# Editing a minibinder against a DUF5615 protein

The target was a DUF5615 domain-containing protein from the DPANN group, possibly just one domain of it. The binding site comprised a glutamate-rich strand near its C terminus and a neighboring helix.

Target sequence: MSPSEFLLDENIPKSVKQFIESAGFKVKYMPKGVMNSKAASLARETASVFVSRDSDFLNTSRFPPKQFSGMIIFAIHPPKPEKLVRTLSLFLSEVNEFEGRLFVIGEEGFEIIEG

Starting binder, 77 residues: NNGLLRIVFFQGQPGLMPVRFSYRGKRFPLTIALGSERSAVAEIRRTLRRMPLSRRLRRRVERIAVSRARARVRRAQ

Computed backbone of the complex, before any changes:
Amino acid sequence: MSPSEFLLDENIPKSVKQFIESAGFKVKYMPKGVMNSKAASLARETASVFVSRDSDFLNTSRFPPKQFSGMIIFAIHPPKPEKLVRTLSLFLSEVNEFEGRLFVIGEEGFEIIEG
Amino acid sequence: NNGLLRIVFFQGQPGLMPVRFSYRGKRFPLTIALGSERSAVAEIRRTLRRMPLSRRLRRRVERIAVSRARARVRRAQ
Repeated sequence: MSPSEFLLDENIPKSVKQFIESAGFKVKYMPKGVMNSKAASLARETASVFVSRDSDFLNTSRFPPKQFSGMIIFAIHPPKPEKLVRTLSLFLSEVNEFEGRLFVIGEEGFEIIEG
Repeated sequence: NNGLLRIVFFQGQPGLMPVRFSYRGKRFPLTIALGSERSAVAEIRRTLRRMPLSRRLRRRVERIAVSRARARVRRAQ
């Protein structure tokens, strides 16, 4: 297991943060009220795996996956906390390398995007 | 449809790994039987060899698909 630090967007439930901690990772929340461009800068500067529910981060022209140490975007509607934890748990059981990739966790599986 | 590689791993029936990858606007579906790690790897390589892919693209897809297949086979053990 690689020691990675996770950085969570403000609207990610606390149960997701607690799960990531229990899996052995350092995790912090993004400062409240930051714009998406600032959130991206912080994730890049800290070399953190960025976790969000905001579909803006799927715009690979604006947020090229290669510039990040990993991005995990939930595409789950409604975003019930227990669903987010369950799908993330399954995802982390299969994926342990995040650098330069965008991951989209959906209802029926997940997508890996790299360039 | 630029130079990005997109690979979707679906939650399929037990023992199957449905995959779709997309590159430059083209989509390539495949479903891998998850018997043993060796058989799954062999099937991935055989299937990708039949596709009109550059050597570099084939290696990228193979690396990711093999990694996912191995992880799923190990989970089932």

All structures and binding effects described here were computed, not measured.

In the starting model, binder Leu5, Ile7, Phe9 and Gln11 formed backbone hydrogen bonds with target Glu114, Ile112, Phe110 and Glu108, respectively. The binder's second helix lay alongside, reaching from target Glu114 to Glu94. A script chose the edits, and each variant was compared with the current lead, the best design up to that point. Only edits that produced a new lead were carried forward.

## Arg75Ser

Arg75Ser was predicted to destabilize the complex. On the binder's second helix, arginine had only grazed target Ser93 and Glu94, and serine made no lasting contact. Even a loosely placed positive charge may have helped near that glutamate.

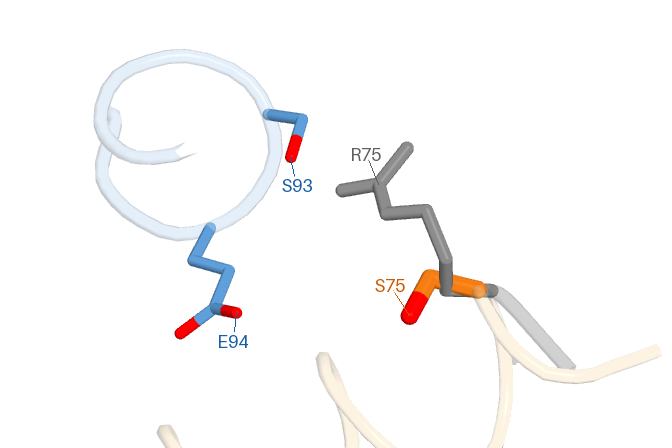
Arg75Ser beside target Ser93 and Glu94, with the old side chain gray, the new one orange and target residues blue. In every panel, a dashed line is a polar contact in that particular model; the description keeps to bonds found in a majority of the models.

## Gln11Leu

Gln11Leu left predicted binding about the same. This loop residue kept its backbone hydrogen bond to target Glu108, which needs no particular side chain. Leucine added packing against target Glu108 and Gly109, to no evident benefit.

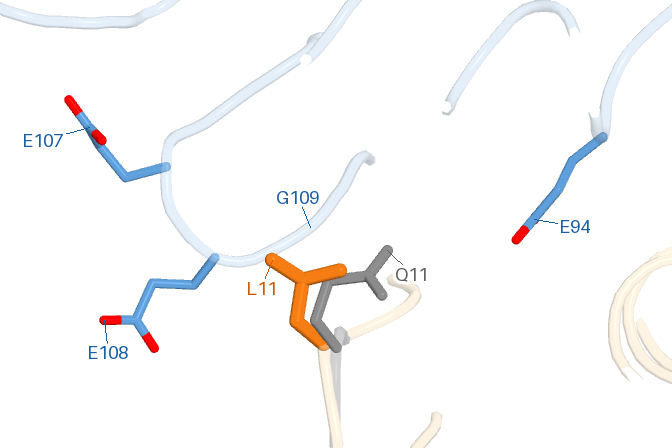
Gln11Leu with target Glu94, Glu107, Glu108 and Gly109.

## Val8Phe

Val8Phe made a far better predicted binder and became the current lead. Valine, in the binder's first strand, had touched only target Glu111, whereas phenylalanine lay along Glu108, Gly109, Phe110 and Glu111. Glycine leaves the backbone exposed, so a broad, flat ring probably suited this stretch. The gain came despite binder Arg60 losing its hydrogen bond to the backbone of target Glu114.

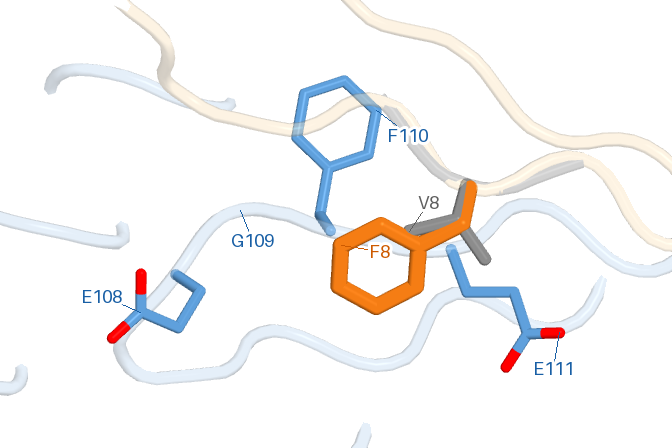
Val8Phe with target Glu108 through Glu111.

## Leu5Phe

With Leu5Phe, predicted binding was weaker. This strand position kept its backbone bond to target Glu114 and added packing there, while binder Arg60 gained a hydrogen bond to the backbone of target Gly115. These contacts did not explain the decline.

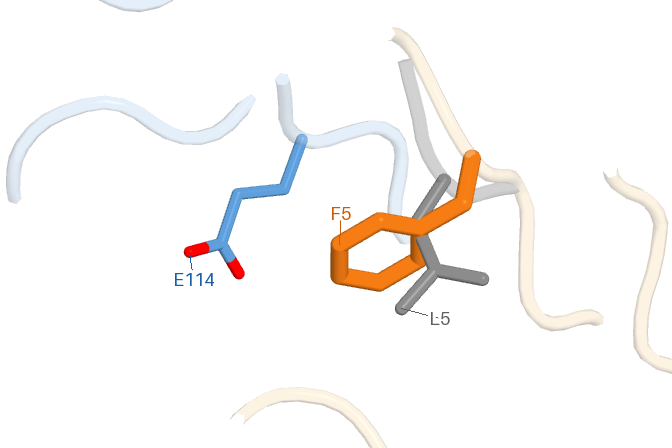
Leu5Phe beside target Glu114.

## Leu4Lys

Leu4Lys was predicted to destabilize the complex greatly. The loop leucine had rested against target Thr60, but lysine met Gly115 instead. Farther away, binder Arg68 and Ala71 lost packing against target Val95 and Glu94, respectively. The Thr60 contact may have helped seat the binder.

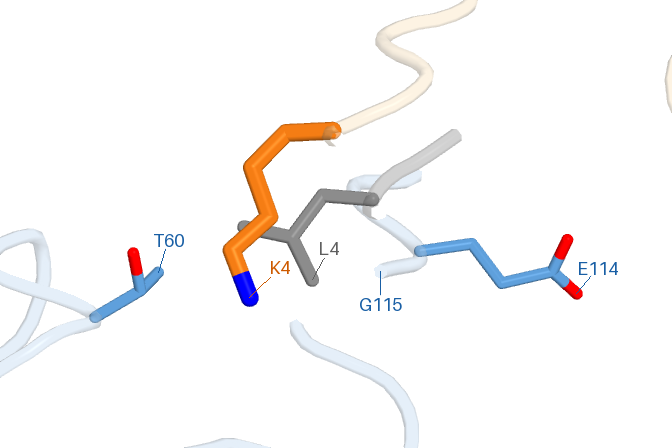
Leu4Lys with target Thr60, Glu114 and Gly115.

## Ala71Met

Ala71Met made little difference to predicted binding. Both residues packed against target Glu94 from the second helix, so the longer side chain found no new partner.

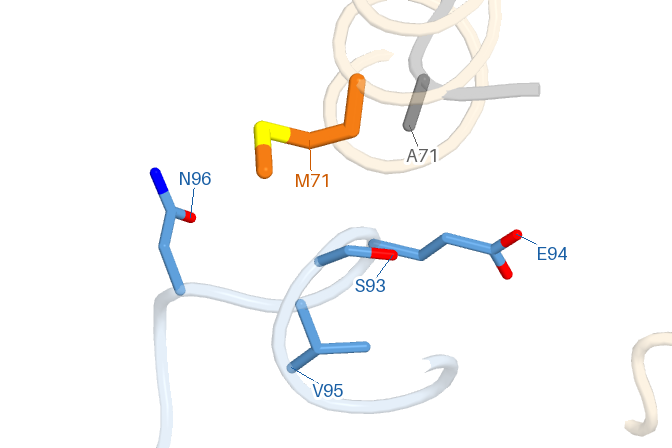
Ala71Met with target Ser93 through Asn96.

## Phe8Lys

Phe8Lys gave a poorer predicted binder. Of the ring's contacts along target Glu108 to Glu111, lysine retained only Glu111, and it formed no salt bridge. Complementary charge apparently could not replace surface coverage.

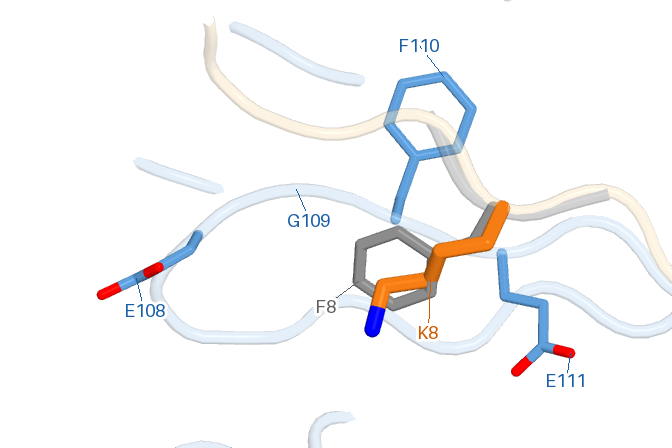
Phe8Lys with target Glu108 through Glu111.

## Ser67Ala

Ser67Ala was predicted to stabilize the complex, and it joined Val8Phe in the current lead. Neither residue touched the target consistently, so contacts offered no explanation. Alanine favors helices more than serine does and may have steadied the binder's second helix.

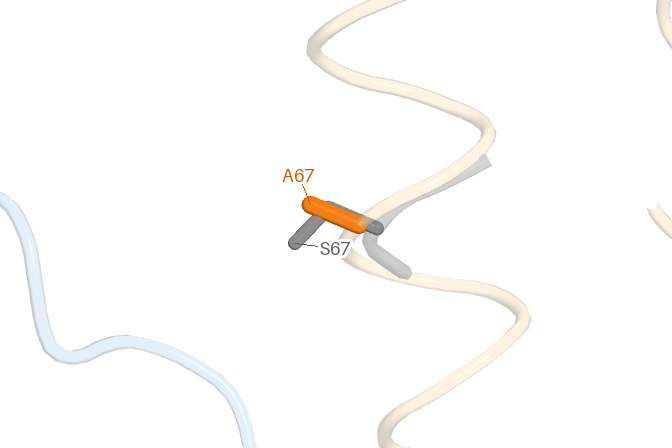
Ser67Ala, with no target residue near enough to draw.

## Phe8Arg

Predicted binding was far weaker with Phe8Arg. Arginine kept target Glu111 but gave up Gly109 and Phe110. Packing also disappeared between binder Gln11 and target Glu108, and between binder Ile64 and target Arg101. As with lysine, a flexible cation seemed a poor substitute for the ring.

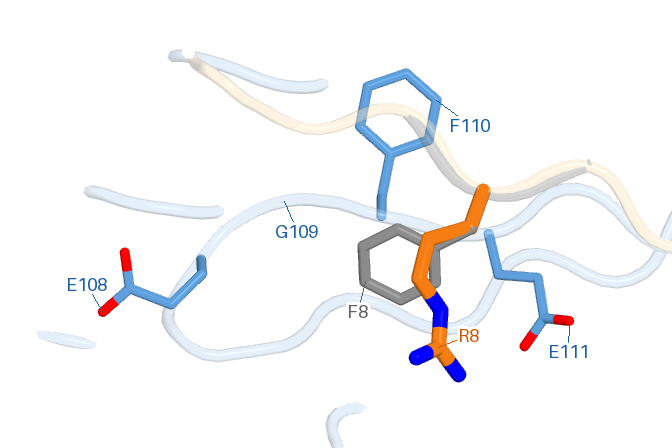
Phe8Arg with target Glu108 through Glu111.

## Arg60Glu

Arg60Glu produced a much poorer predicted binder. In the current lead, this helix arginine formed a salt bridge with target Glu114. Glutamate still touched that residue but put two negative charges together, probably turning attraction into repulsion.

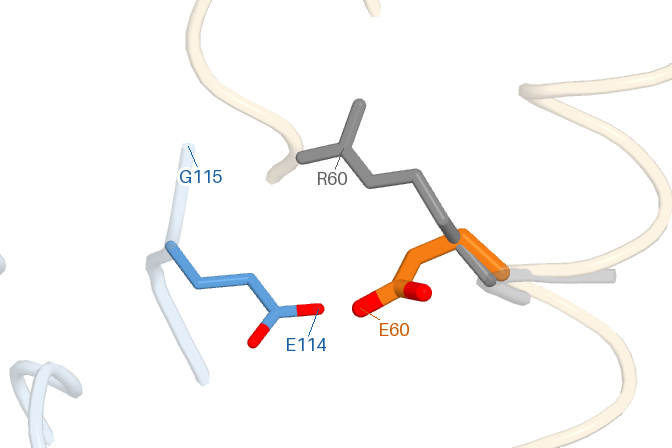
Arg60Glu beside target Glu114 and Gly115.

## Gly3Tyr

Gly3Tyr weakened predicted binding sharply. The loop glycine had only brushed target Glu114 and Gly115, while tyrosine pressed against both, as well as Thr60, Pro65 and Ile113. The binder shifted, and its Ile64 lost contact with target Arg101 and Glu114. Accommodating this ring may have cost the helix its fit.

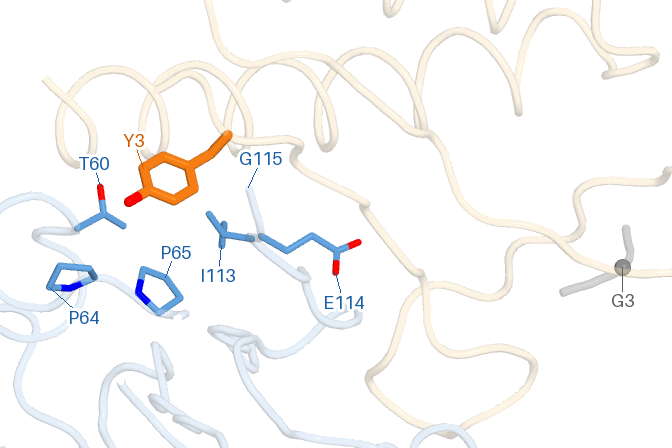
Gly3Tyr, with the old binder overlaid on the new pose, near target Thr60, Pro65 and Ile113 through Gly115.

## Leu5Phe in the Ala67 background

Repeated on the newer lead, Leu5Phe was again predicted to destabilize the complex. Phenylalanine kept the backbone bond and added packing at target Glu114, and binder Leu4, Arg6 and Arg60 gained contacts. Binder Ile64 separated from target Arg101 and Glu114, but that had not happened in the earlier variant, so the cause remained unclear.

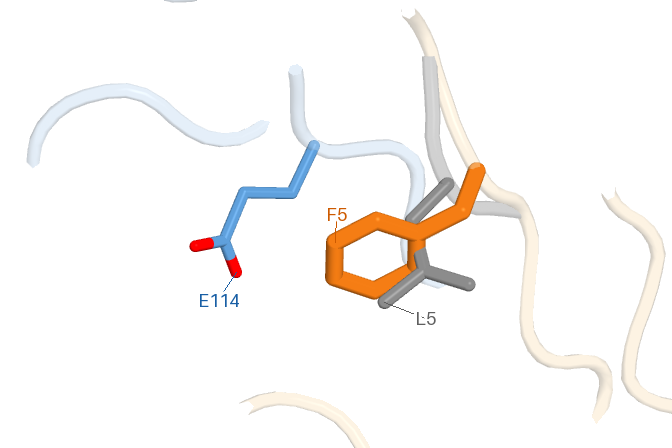
Leu5Phe with target Glu114.

## Arg60Pro

With Arg60Pro, predicted binding was far weaker. Arginine had paired with target Glu114, but the variant could not be placed reliably on the target, so its contacts were unknown. Proline carries no charge and cannot donate a backbone hydrogen bond, so it may have distorted the second helix as well as removing the salt bridge.

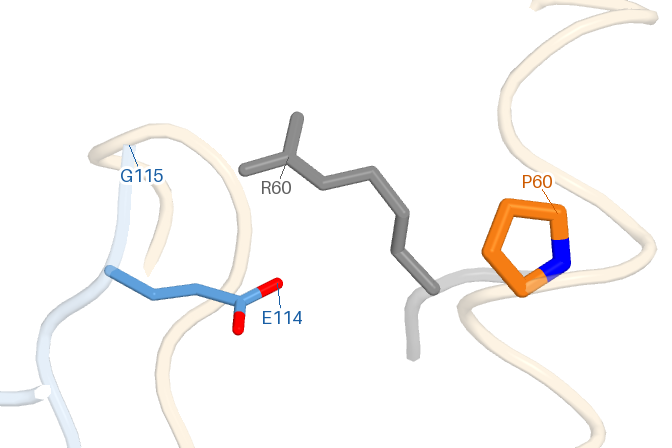
Arg60Pro, with the variant overlaid on the earlier design's pose, beside target Glu114 and Gly115.

## Leu4Lys in the Ala67 background

Leu4Lys once more gave a far poorer predicted binder, again exchanging target Thr60 for Gly115. Binder Arg68 gained a salt bridge to target Glu94, but binder Ile64 and Arg75 lost packing against target Arg101 and Glu94, respectively. In both backgrounds, this loop edit appeared to disturb the helix's contacts.

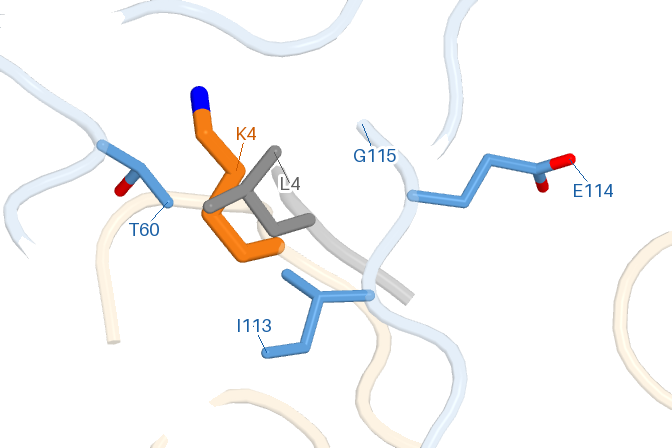
Leu4Lys with target Thr60 and Ile113 through Gly115.

## Arg6Val

Arg6Val was predicted to destabilize the complex severely. From the first strand, valine kept arginine's packing against target Ile113 and added Glu111, while binder Ile64 lost touch with target Arg101. Although Arg6 had no salt bridge in the current lead, it had paired with target Glu111 in the starting model, so its charge probably still mattered beside this acidic strand.

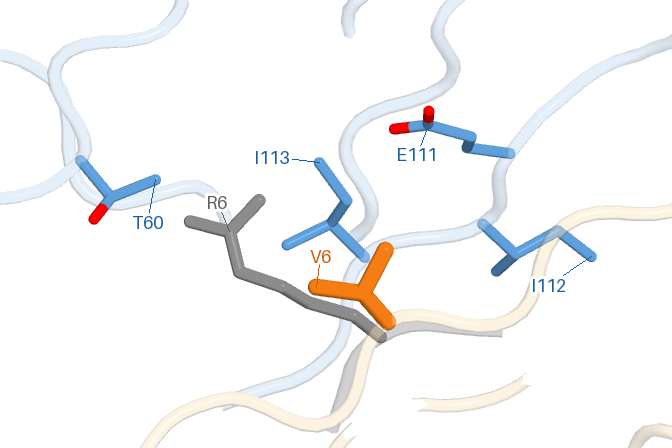
Arg6Val with target Thr60 and Glu111 through Ile113.

## Arg68Val

Predicted binding was stronger with Arg68Val, which was carried into the current lead. This helix arginine had hydrogen bonded to the backbone of target Glu94 and rested against Val95 and Phe110. Valine gave up the bond and the Val95 contact, packing against target Glu94 and Phe110. A compact hydrophobic side chain may have fitted beside the aromatic ring at less cost than a long, charged one.

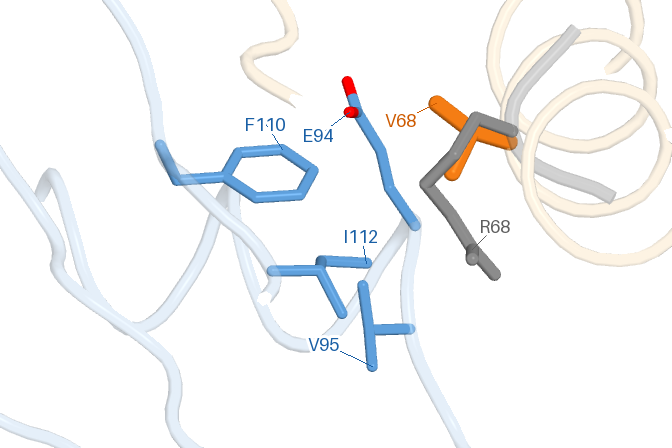
Arg68Val with target Glu94, Val95, Phe110 and Ile112.

## Gly3His

Gly3His left predicted binding essentially unchanged. Like glycine, histidine only skimmed target Glu114 and Gly115. The loop could therefore accept a ring, perhaps because this one, unlike tyrosine, did not push into the target and move the binder.

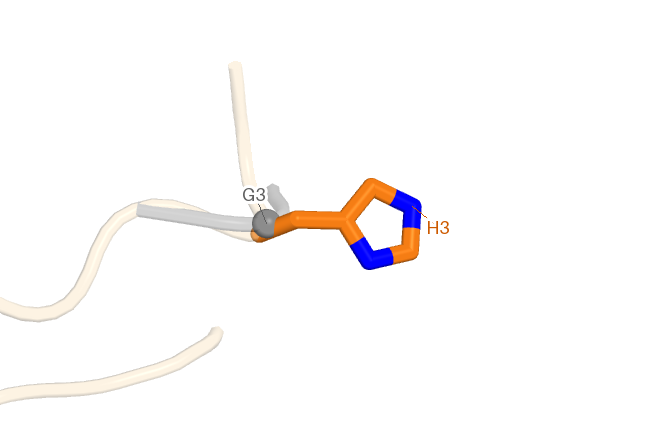
Gly3His, with no target residue close enough to show.

## Ile64Asp

Ile64Asp gave about as good a predicted binder as the current lead. Isoleucine, in the second helix, had packed against target Arg101 and Ile112. Aspartate lost Ile112 and formed a salt bridge with Arg101, but also sat near target Glu97 and Glu114. Attraction may have roughly offset repulsion and lost packing, though several contacts elsewhere changed too.

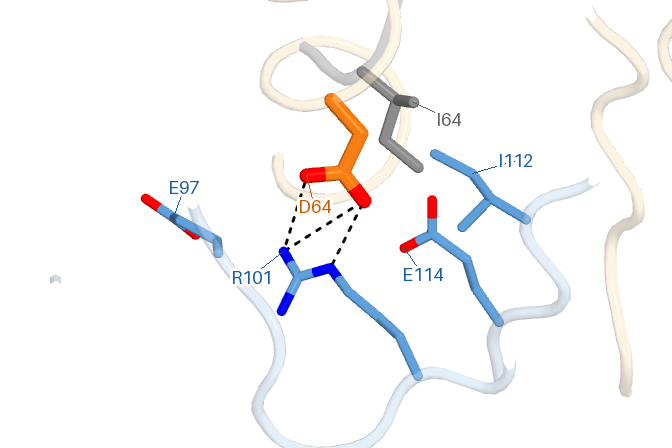
Ile64Asp with target Glu97, Arg101, Ile112 and Glu114.

## Leu4Gln

Leu4Gln was predicted to leave the complex about as stable. Leucine had lain against target Thr60 and Ile113. Glutamine kept Ile113, added Gly115 and hydrogen bonded to Thr60, while binder Arg6 gained a salt bridge with target Glu111. The contrast with lysine suggested that staying in touch with target Thr60 mattered more than being hydrophobic.

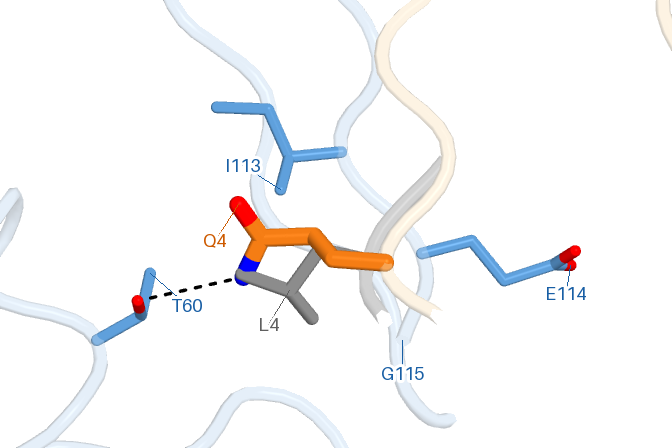
Leu4Gln with target Thr60 and Ile113 through Gly115.

## Val8Phe + Ser67Ala + Arg68Val

The best design overall carried Val8Phe + Ser67Ala + Arg68Val. It was a far better predicted binder than the starting design, and its interface was modelled with confidence.

Final binder: NNGLLRIFFFQGQPGLMPVRFSYRGKRFPLTIALGSERSAVAEIRRTLRRMPLSRRLRRRVERIAVAVARARVRRAQ

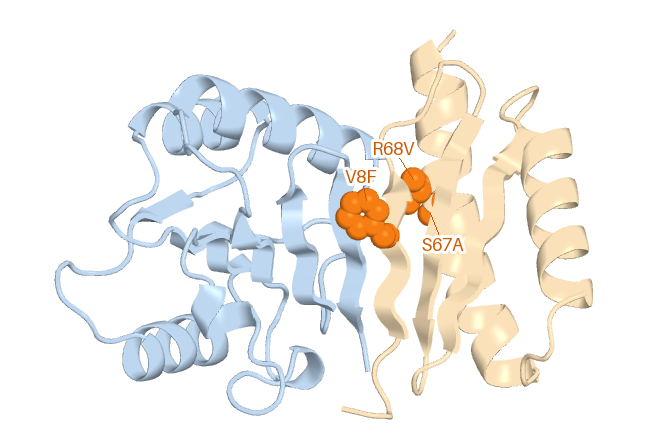
The final complex, with the target pale blue, the binder pale orange and the side chains of Val8Phe + Ser67Ala + Arg68Val as orange spheres.

## What the predictions favored

The predictions favored a binder paired with the target strand through the backbones of binder Leu5, Ile7, Phe9 and Gln11. Along that segment, they preferred an aromatic ring at position 8 over target Gly109, arginine at position 6, and an uncharged residue at position 4 that reached target Thr60.

On the binder's helix, they favored arginines flanking a nonpolar middle. Binder Arg60 paired with target Glu114, and binder Arg72 and Arg75 with target Glu94, although Arg72 was never varied. Between them, valine suited position 68 beside target Phe110, and alanine suited position 67 without any lasting target contact. Binder positions 11, 64 and 71 each tolerated the one substitution tried.

The binder residues to avoid, by these predictions, were tyrosine at position 3, lysine at 4, phenylalanine at 5, valine at 6, lysine or arginine at 8, glutamate or proline at 60, and serine at 75. Even on this acidic site, positive charge was favored only in particular places, and extra contacts did not guarantee stronger predicted binding.